# Which side chains suit this TusA-family surface? A nanobody examined mutation by mutation

What is the target? It is a sulfurtransferase TusA family protein from Ahniella, possibly one domain of a longer protein. TusA proteins are small carriers that hand sulfur from one protein to another.

Target sequence: MPEDALLIDALGLRCPEPLLKLRSALREQPDRRHFVVLADDPLAHVDLGAFCARFGHDLQRDNSGTRYVITRAGS

Where does the binder sit? It covers a helix face (H45, V46, G49, A50, C52, A53, R54), neighboring strand residues (D58, L59, Q60, R61, Y68, T71) and loop residues (R33, G56, H57, R72, A73, G74). The surface is mixed: small and greasy along the helix, polar and charged around it.

What is the binder? It is a nanobody, numbered here sequentially along the chain rather than by an antibody scheme.

Starting sequence: QVQLQESGGGLVQAGGSLRLSCAASGNTSDIKNMGWYRQAPGKEREFVAAIFRGFGGFYADSVKGRFTISRDNAKNTVYLQMNSLKPEDTAVYYCASMNGEYWGQGTQVTVSS

Modelled complex:
């Protein structure tokens, strides 16, 4: 896991809230490259996946299925 | 480091099909997620499709239902099957790692009417 990742706790939130939190964090911290979203809505992977694909961010999901590691598209 | 090499581009009539390949070589264990992008002359590069390990494929609205992204992990290769091609699909197609760290050189796709 990246050491400088911003943790975004979205456990217990329903879509689209986990994505909205990620989008706000990306806007608020333009120099940060790594984010971890915790989300347990079973549809979170669809929102996060579609967003990351569209905007070029890398996305990985751990074995628990609730921890999403996002890497901002490069400079 | 990783090198990405596209192939499969060419000239095709509208309504036709092409299959693009993106072969990864080098330290490929660093690459789990890949995407296809395209750039037409005078336009900005746009997202086409991406495949994330464990999630499946994601598509731009303009290609949904016509294009399919897939991968063969044993060959370190990602494919873009392009069906029902339109002149508007004419572009240079690039594969890239998600996060934009590695890019291929591009392959030209030209769809004539």
């Amino acid at each position: 896991m990246p050491e400088d990742a911003l943790l975004i706790d979205a456990l217990g939130l329903r879509c689209p809230e986990p994505l909205l939190k990620l989008r706000s964090a990306l806007r608020e911290q333009p120099d940060r490259r790594h984010f971890v979203v915790l989300a347990d809505d079973p549809l979170a992977h669809v929102d996060l996946g579609a967003f990351c694909a569209r905007f070029g961010h890398d996305l990985q999901r751990d074995n628990s299925g609730t921890r999403y590691v996002i890497t901002r598209a490069g400079s | 480091q990783v090198q990405l090499q596209e192939s499969g581009g060419g000239l095709v009539q509208a309504g036709g099909s092409l299959r693009l390949s993106c072969a990864a070589s080098g330290n490929t264990s660093d690459i789990k997620n890949m995407g296809w992008y395209r750039q037409a002359p005078g336009k900005e590069r746009e997202f086409v499709a991406a495949i994330f390990r464990g999630f499946g494929g994601f598509y731009a609205d303009s290609v949904k239902g016509r294009f399919t992204i897939s991968r063969d992990n044993a060959k370190n290769t990602v494919y873009l099957q392009m069906n029902s091609l339109k002149p508007e699909d004419t572009a240079v197609y690039y594969c890239a790692s998600m996060n934009g760290e590695y890019w291929g050189q591009g392959t030209q796709v030209t769809v004539s009417s």

How does it hold on at first? In CDR2, F52, F55 and F58 supply aromatic contacts, helped by A50 and the framework residue F47. In CDR1, N33 hydrogen-bonds to the target's D58 and to the backbone of L59. In CDR3, M98 adds greasy contact and the backbone of N99 pairs with that of the target's G56 and G74.

How is each effect judged? All structures and outcomes here are computed, not measured in a lab: each effect is called from how a structure prediction model rates the interface. The starting design is the first incumbent, and each variant is compared with the incumbent of the moment.

## 1. Can smaller side chains do the work of F55, F58 and M98?

The variant is F55S + F58A + M98A. In the incumbent, F55 lies against the target's H45, L59, R61 and Y68; F58 covers G49, A50 and A53; M98 touches A53, G56 and D58.

Result: the variant is far less likely to bind, by the model. No dependable placement emerges, so there are no new contacts to read. The likely reason is the loss of greasy bulk, but the shared test cannot say which mutation matters most. The incumbent stays.

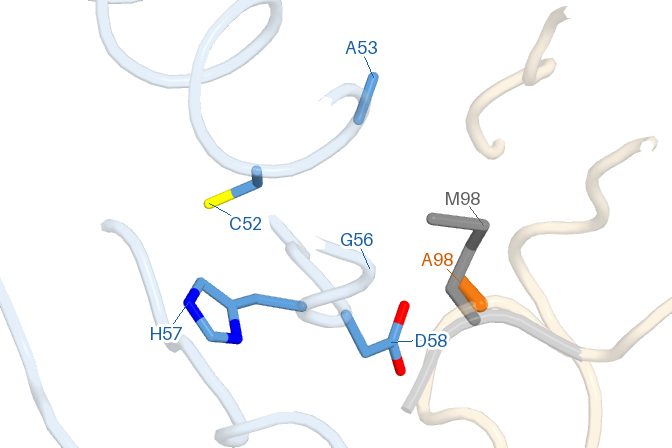
Close-up of M98A in the incumbent's pose, with the old side chain gray, the new one orange and target residues C52, A53, G56, H57 and D58 blue. Dashes in these pictures mark polar contacts in a single prediction; the description keeps to bonds found in a majority of the models.

## 2. Does F58 need its ring, or is a smaller greasy residue enough?

The variant is F58V alone. F58 sits in CDR2 and rests on the target's G49, A50 and A53, a patch of small helix residues.

Result: predicted binding is greatly reduced, and the incumbent stays. The model finds no trustworthy pose. Valine is still greasy, so the loss probably reflects its smaller size and missing ring.

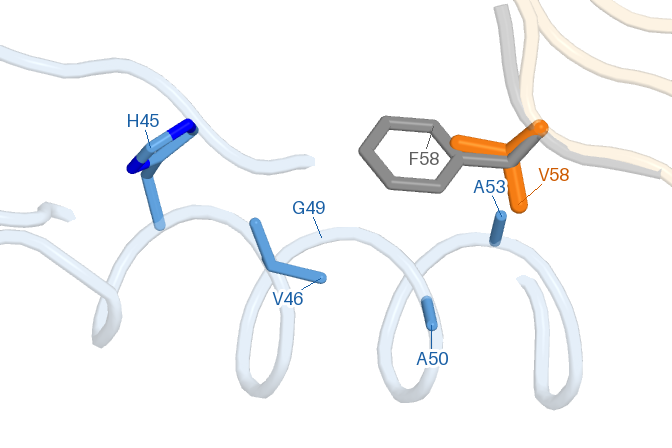
Close-up of F58V in the incumbent's pose, with target residues H45, V46, G49, A50 and A53.

## 3. Could a long, charged side chain replace F52?

The variant is F52R. F52, in CDR2, touches the target's C52, A53, D58 and L59, so it reaches both helix and strand.

Result: the mutation is predicted to destabilize the complex severely. The incumbent is kept. No reliable arrangement is left to inspect. D58 might seem to invite a positive charge, but arginine gives up the aromatic contact with C52, A53 and L59, which is the likelier problem.

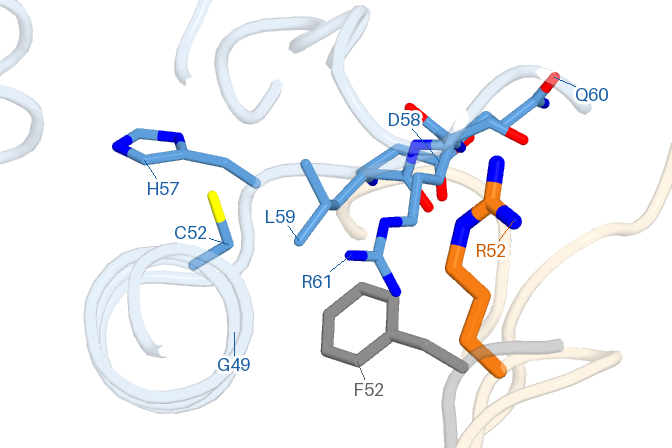
Close-up of F52R in the incumbent's pose, with target residues G49, C52, H57, D58, L59, Q60 and R61.

## 4. What if CDR2 is trimmed while CDR3 gets a small polar residue?

The variant is F55G + F58V + N99S. F55 touches the target's H45, L59, R61 and Y68, and F58 covers G49, A50 and A53. N99, in CDR3, pairs through its backbone with G56 and G74.

Result: predicted affinity is much lower, and the incumbent remains. The model cannot place this variant with any assurance. Two aromatic side chains shrink at once, which probably contributes. F58V already fails alone, so the trial says little about F55G or N99S.

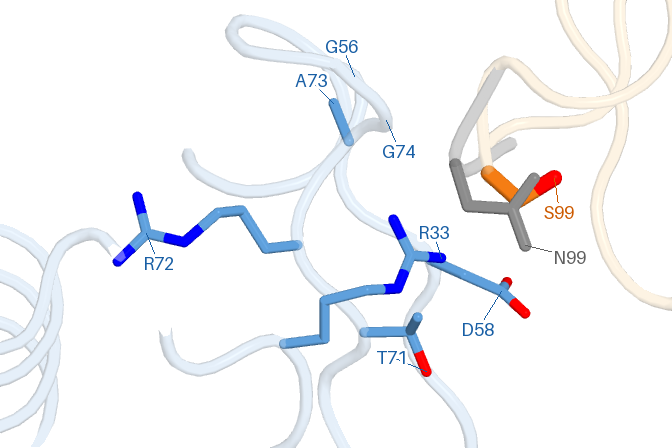
Close-up of N99S in the incumbent's pose, with target residues R33, G56, D58, T71, R72, A73 and G74.

## 5. Can alanine stand in for F52 if CDR3 gains a negative charge?

The variant is F52A + G100D. F52 covers the target's C52, A53, D58 and L59. G100, in CDR3, only grazes G56.

Result: the variant is predicted to bind far more weakly, so the incumbent is unchanged. Again there is no pose to rely on. Alanine removes most of the bulk at position 52, a plausible cause, though G100D may share the blame.

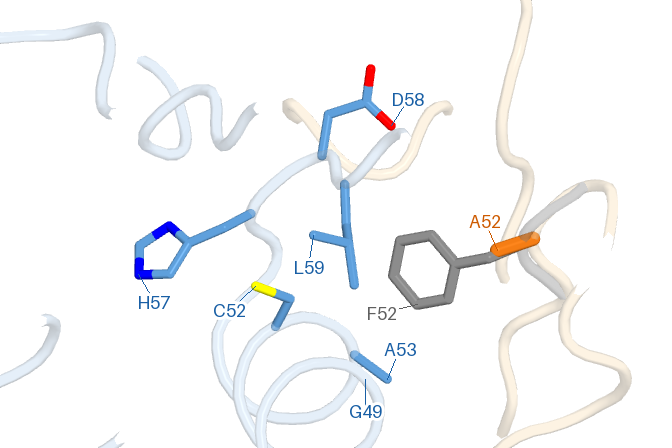
Close-up of F52A in the incumbent's pose, with target residues G49, C52, A53, H57, D58 and L59.

## 6. Is valine a better compromise at position 52?

The variant is F52V + G100H. The old residues are the same: F52 against the target's C52, A53, D58 and L59, and G100 just brushing G56.

Result: by the model, binding is much less likely than for the incumbent, which stays in place. No pose is credible enough to compare contacts. Valine keeps some greasy surface but no ring, and that may be too little here. The part played by G100H remains open.

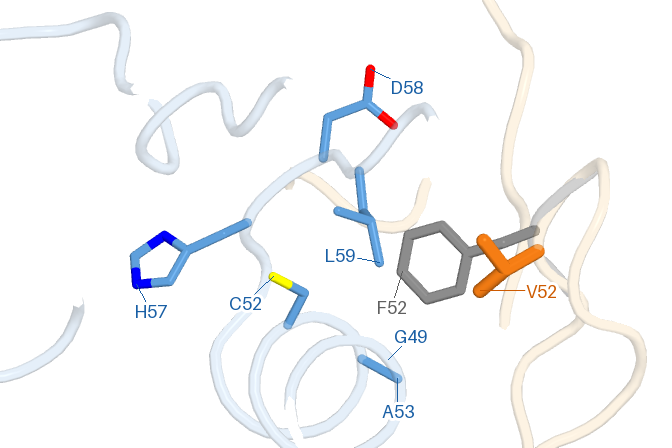
Close-up of F52V, with target residues G49, C52, A53, H57, D58 and L59.

## 7. Can CDR1 take a tyrosine and an acid side by side?

The variant is K32Y + N33D. K32 makes only marginal contact with the target's Q60. N33 does more, hydrogen-bonding to D58 and to the backbone of L59.

Result: the complex is predicted to be strongly destabilized, and the incumbent holds. The model offers no firm placement. N33D sets a negative charge near the target's own negative D58, so repulsion is a reasonable guess, but K32Y is not tested separately.

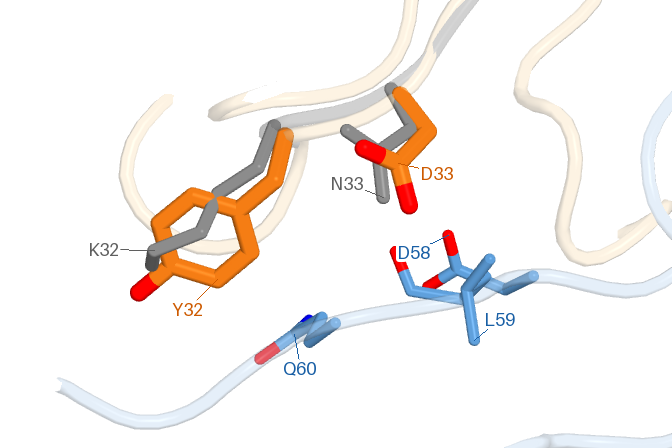
Close-up of N33D and K32Y in the incumbent's pose, with target residues D58, L59 and Q60.

## 8. What do two arginines do in CDR3?

The variant is N99R + E101R. N99 pairs through its backbone with the target's G56 and G74, while E101 has no lasting contact with the target.

Result: predicted binding is improved, and both mutations carry forward in a new incumbent. R99 keeps the backbone pairing, lies against D58 and T71, and hydrogen-bonds to the backbone of S75. R101 still lacks a steady contact, and M98 loses its touch on A53. A long, positive side chain near the acidic D58 is a likely benefit, although the pair was tested together.

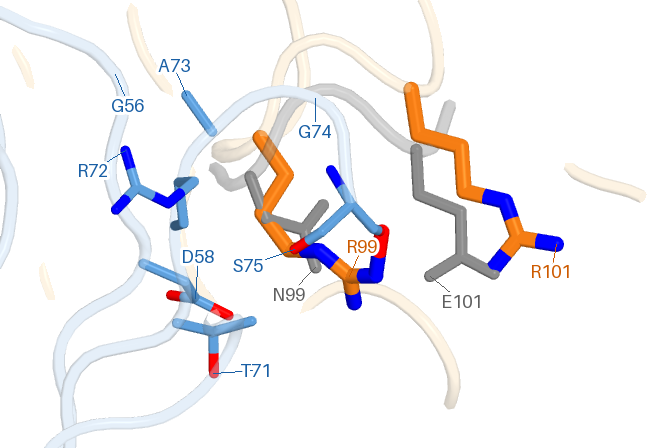
Close-up of N99R and E101R, with target residues G56, D58, T71, R72, A73, G74 and S75.

## 9. Would a polar side chain of fair length work at position 58?

The variant is F58Q, made on the new incumbent. F58 still covers the target's G49, A50 and A53.

Result: predicted affinity drops sharply, and the incumbent is retained. The pose is too uncertain to read. Glutamine has reach but is polar and lacks a ring, which probably suits this small, mostly nonpolar patch poorly.

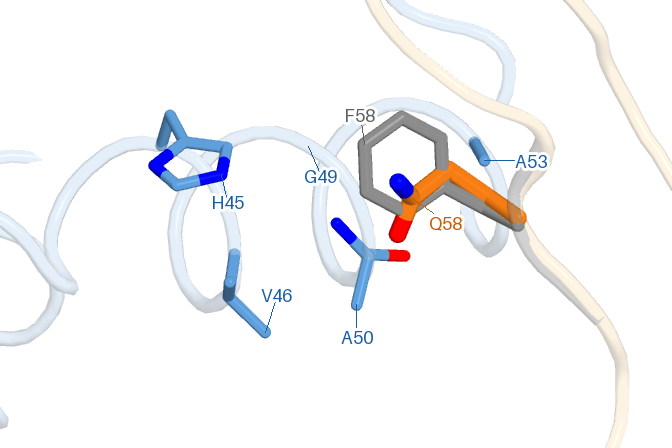
Close-up of F58Q in the incumbent's pose, with target residues H45, V46, G49, A50 and A53.

## 10. Does the charge at position 99 matter?

The variant is R99D, which reverses the charge. R99 pairs through its backbone with the target's G56 and G74, lies against D58 and T71, and hydrogen-bonds to the backbone of S75.

Result: the variant is predicted to bind more weakly, a plain loss rather than a collapse. The incumbent stays. D99 keeps only faint contact with R33, G56, D58 and G74. The shorter, negative side chain now sits near the like-charged D58, a probable handicap.

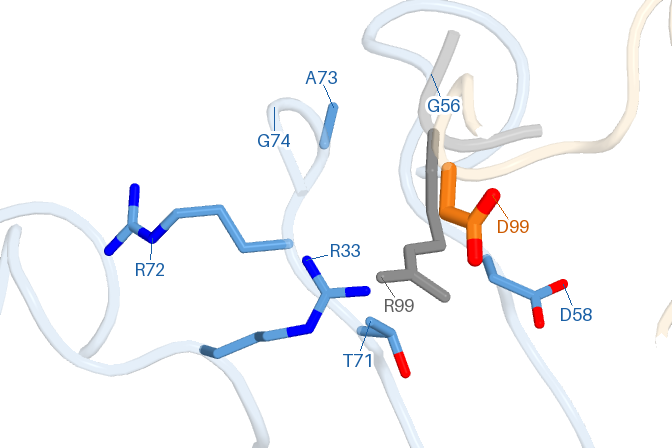
Close-up of R99D, with target residues R33, G56, D58, T71, R72, A73 and G74.

## 11. Can F55 accept one extra hydroxyl?

The variant is F55Y. F55 lies against the target's H45, L59, Q60, R61 and Y68. Tyrosine keeps the ring and adds a polar group.

Result: binding is far less likely, by the model, and the incumbent is not replaced. No settled pose appears. The ring is retained, so the added polar group or its small extra bulk is the natural suspect.

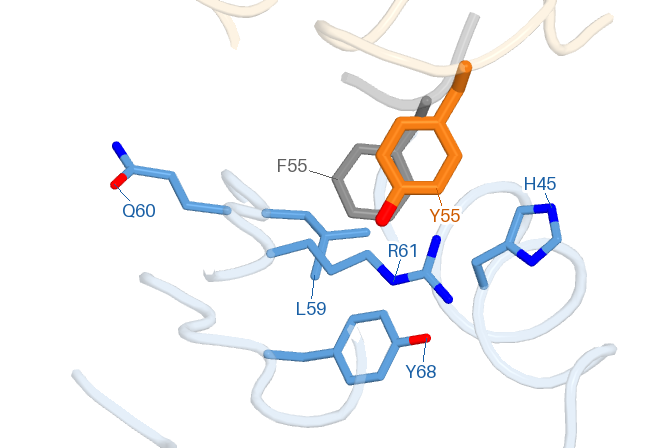
Close-up of F55Y, with target residues H45, L59, Q60, R61 and Y68.

## 12. What does a serine do at position 100?

The variant is G100S alone. In the present incumbent, G100 has no steady contact with the target.

Result: the mutation is predicted to stabilize the complex, and G100S joins the incumbent. S100 itself touches nothing steadily. Around it, Y37 gains a hydrogen bond to the backbone of the target's A53, and R99 gains one to Q60 but gives up its backbone pairing with G56 and G74 and its contact with T71. R101 now lies near the like-charged R33. Serine is less flexible than glycine and may steady the loop, but the contacts do not prove it.

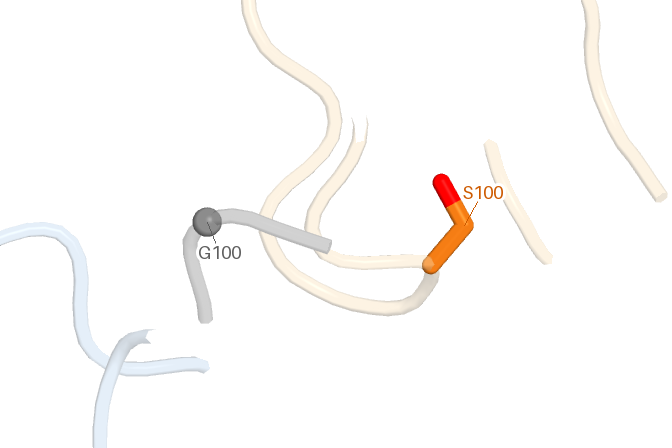
Close-up of G100S, with the old binder laid onto the new pose and no target residue near enough to be drawn.

## 13. What if CDR1 is simplified while F52 gains a hydroxyl?

The variant is D30G + K32A + F52Y. D30 and K32 have no steady target contact. F52 touches the target's C52, A53 and L59.

Result: predicted affinity is higher, and all of these mutations are carried forward. Y52 keeps the greasy contact, regains D58, and hydrogen-bonds to the backbone of C52, A53 and H57. R101 gains hydrogen bonds to the backbone of R72 and A73, while R99 loses its bond to Q60. A ring plus a polar group seems to suit position 52, but the trial does not separate F52Y from the CDR1 changes.

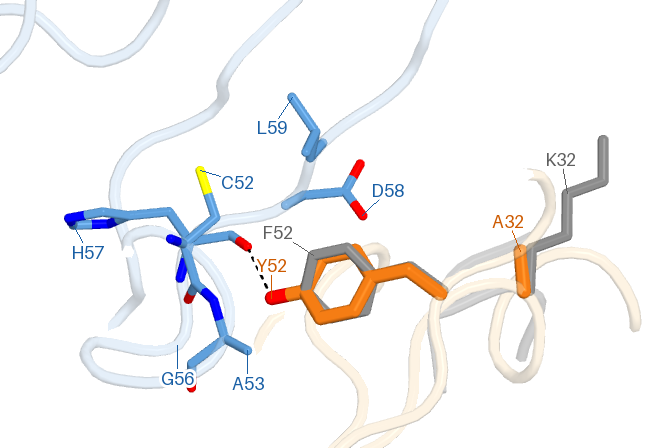
Close-up of F52Y and K32A, with target residues C52, A53, G56, H57, D58 and L59.

## 14. Does the same hydroxyl work at position 58, with a proline at 55?

The variant is F55P + F58Y. F55 rests on the target's H45, L59, Q60, R61 and Y68, and F58 on G49, A50 and A53.

Result: predicted binding is heavily reduced, leaving the incumbent as it was. The model gives no usable pose. Proline removes the aromatic ring at 55 and is rigid, so it may well be harmful; whether F58Y alone would be tolerated is unknown.

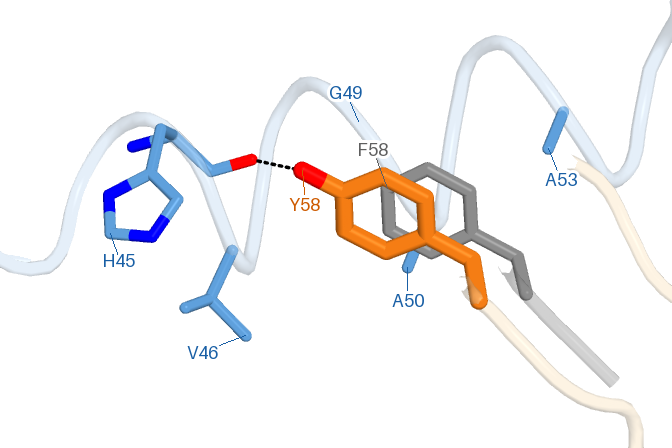
Close-up of F58Y, with target residues H45, V46, G49, A50 and A53.

## 15. Does F55Y fare differently in the updated incumbent?

The variant is F55Y again, now beside Y52 and S100. F55 still touches the target's H45, L59, Q60, R61 and Y68.

Result: the complex is again predicted to be much less stable, and the incumbent stays. This time the contacts can be read. Y55 hydrogen-bonds to H45 and to its backbone and touches G49 and L59, but it loses Q60, R61 and Y68, and Y52 loses D58. The new hydrogen bonds apparently do not repay the lost contact.

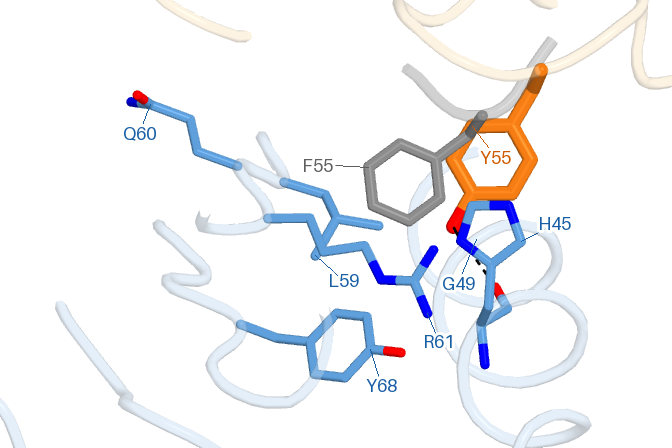
Close-up of F55Y, with target residues H45, G49, L59, Q60, R61 and Y68.

## 16. Can histidine, valine and leucine replace Y52, F58 and R99?

The variant is Y52H + F58V + R99L. Y52 touches the target's C52, A53, D58 and L59 and hydrogen-bonds to the backbone of C52, A53 and H57. F58 covers G49, A50 and A53. R99 lies against D58 and Q60 and forms a salt bridge with D58.

Result: the variant is predicted to bind much more weakly, and the incumbent survives. No pose can be trusted. F58V has already failed alone, and R99L discards the charge that pairs with D58, but the shares cannot be divided.

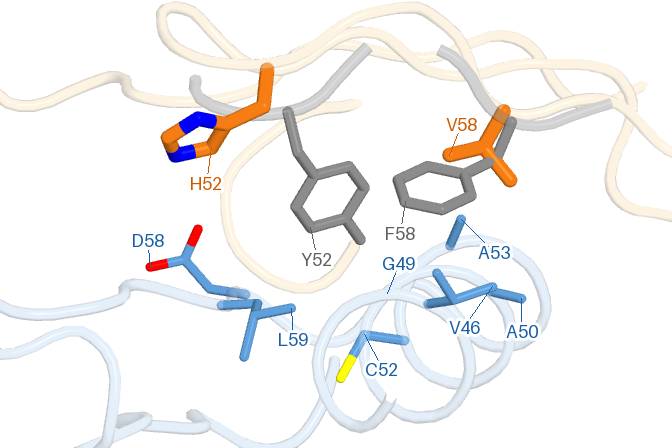
Close-up of Y52H and F58V in the incumbent's pose, with target residues V46, G49, A50, C52, A53, D58 and L59.

## 17. Does a threonine at position 57 change anything?

The variant is G57T. G57, in CDR2 between F55 and F58, has no steady contact with the target.

Result: binding is more likely, by the model, and G57T enters the incumbent. T57 makes no steady contact either, and Y52 loses its touch on D58. The contacts therefore do not explain the gain; a stiffer CDR2 loop is one possibility.

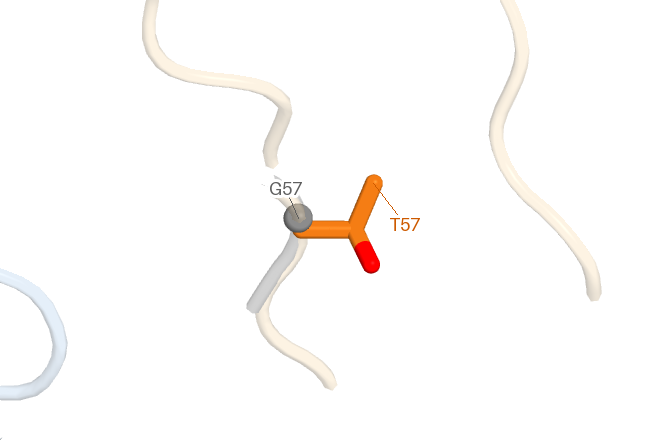
Close-up of G57T, with no target residue near enough to be drawn.

## Which design comes out on top?

The last incumbent is the overall best, and its predicted binding is far better than the starting design's. It carries D30G + K32A + F52Y + G57T + N99R + G100S + E101R.

Final sequence: QVQLQESGGGLVQAGGSLRLSCAASGNTSGIANMGWYRQAPGKEREFVAAIYRGFGTFYADSVKGRFTISRDNAKNTVYLQMNSLKPEDTAVYYCASMRSRYWGQGTQVTVSS

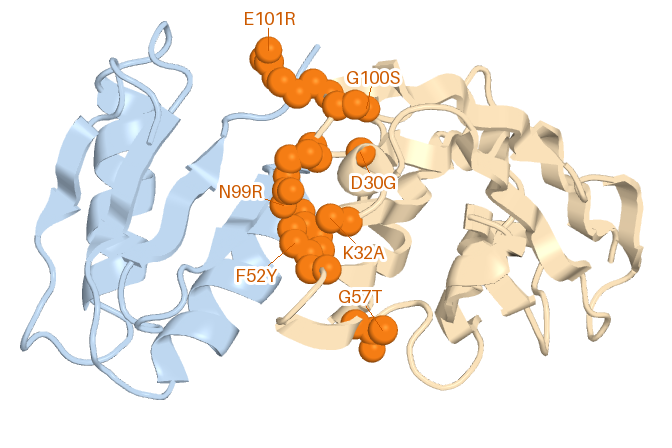
The whole final complex, with the target pale blue, the binder pale orange and the side chains that differ from the start as orange spheres.

## What does this target want from a binder?

What belongs on the helix and the strand beside it? The predictions favor large aromatic side chains in CDR2. Position 58 wants phenylalanine over G49, A50 and A53: valine and glutamine each fail alone, while tyrosine is untested by itself. Position 55 also wants phenylalanine, against H45, L59, Q60, R61 and Y68; tyrosine fails there twice. Position 52 favors an aromatic residue, and tyrosine looks best, though its gain came with other changes. Arginine fails there alone, and alanine and valine fail in company.

What belongs near D58? The predictions favor N33 and a positive side chain at 99. R99D is a clear step back, and N33D fails alongside K32Y, so extra negative charge here is best avoided. R101 ends up reaching the backbone of R72 and A73 despite lying near the positive R33, but its own share is not isolated.

What about residues that touch nothing? They still count: G100S and G57T each improve the prediction alone, without steady contacts of their own. What the predictions favor, then, is keeping the aromatic core, answering D58 with positive charge, and exploring the loop positions around them.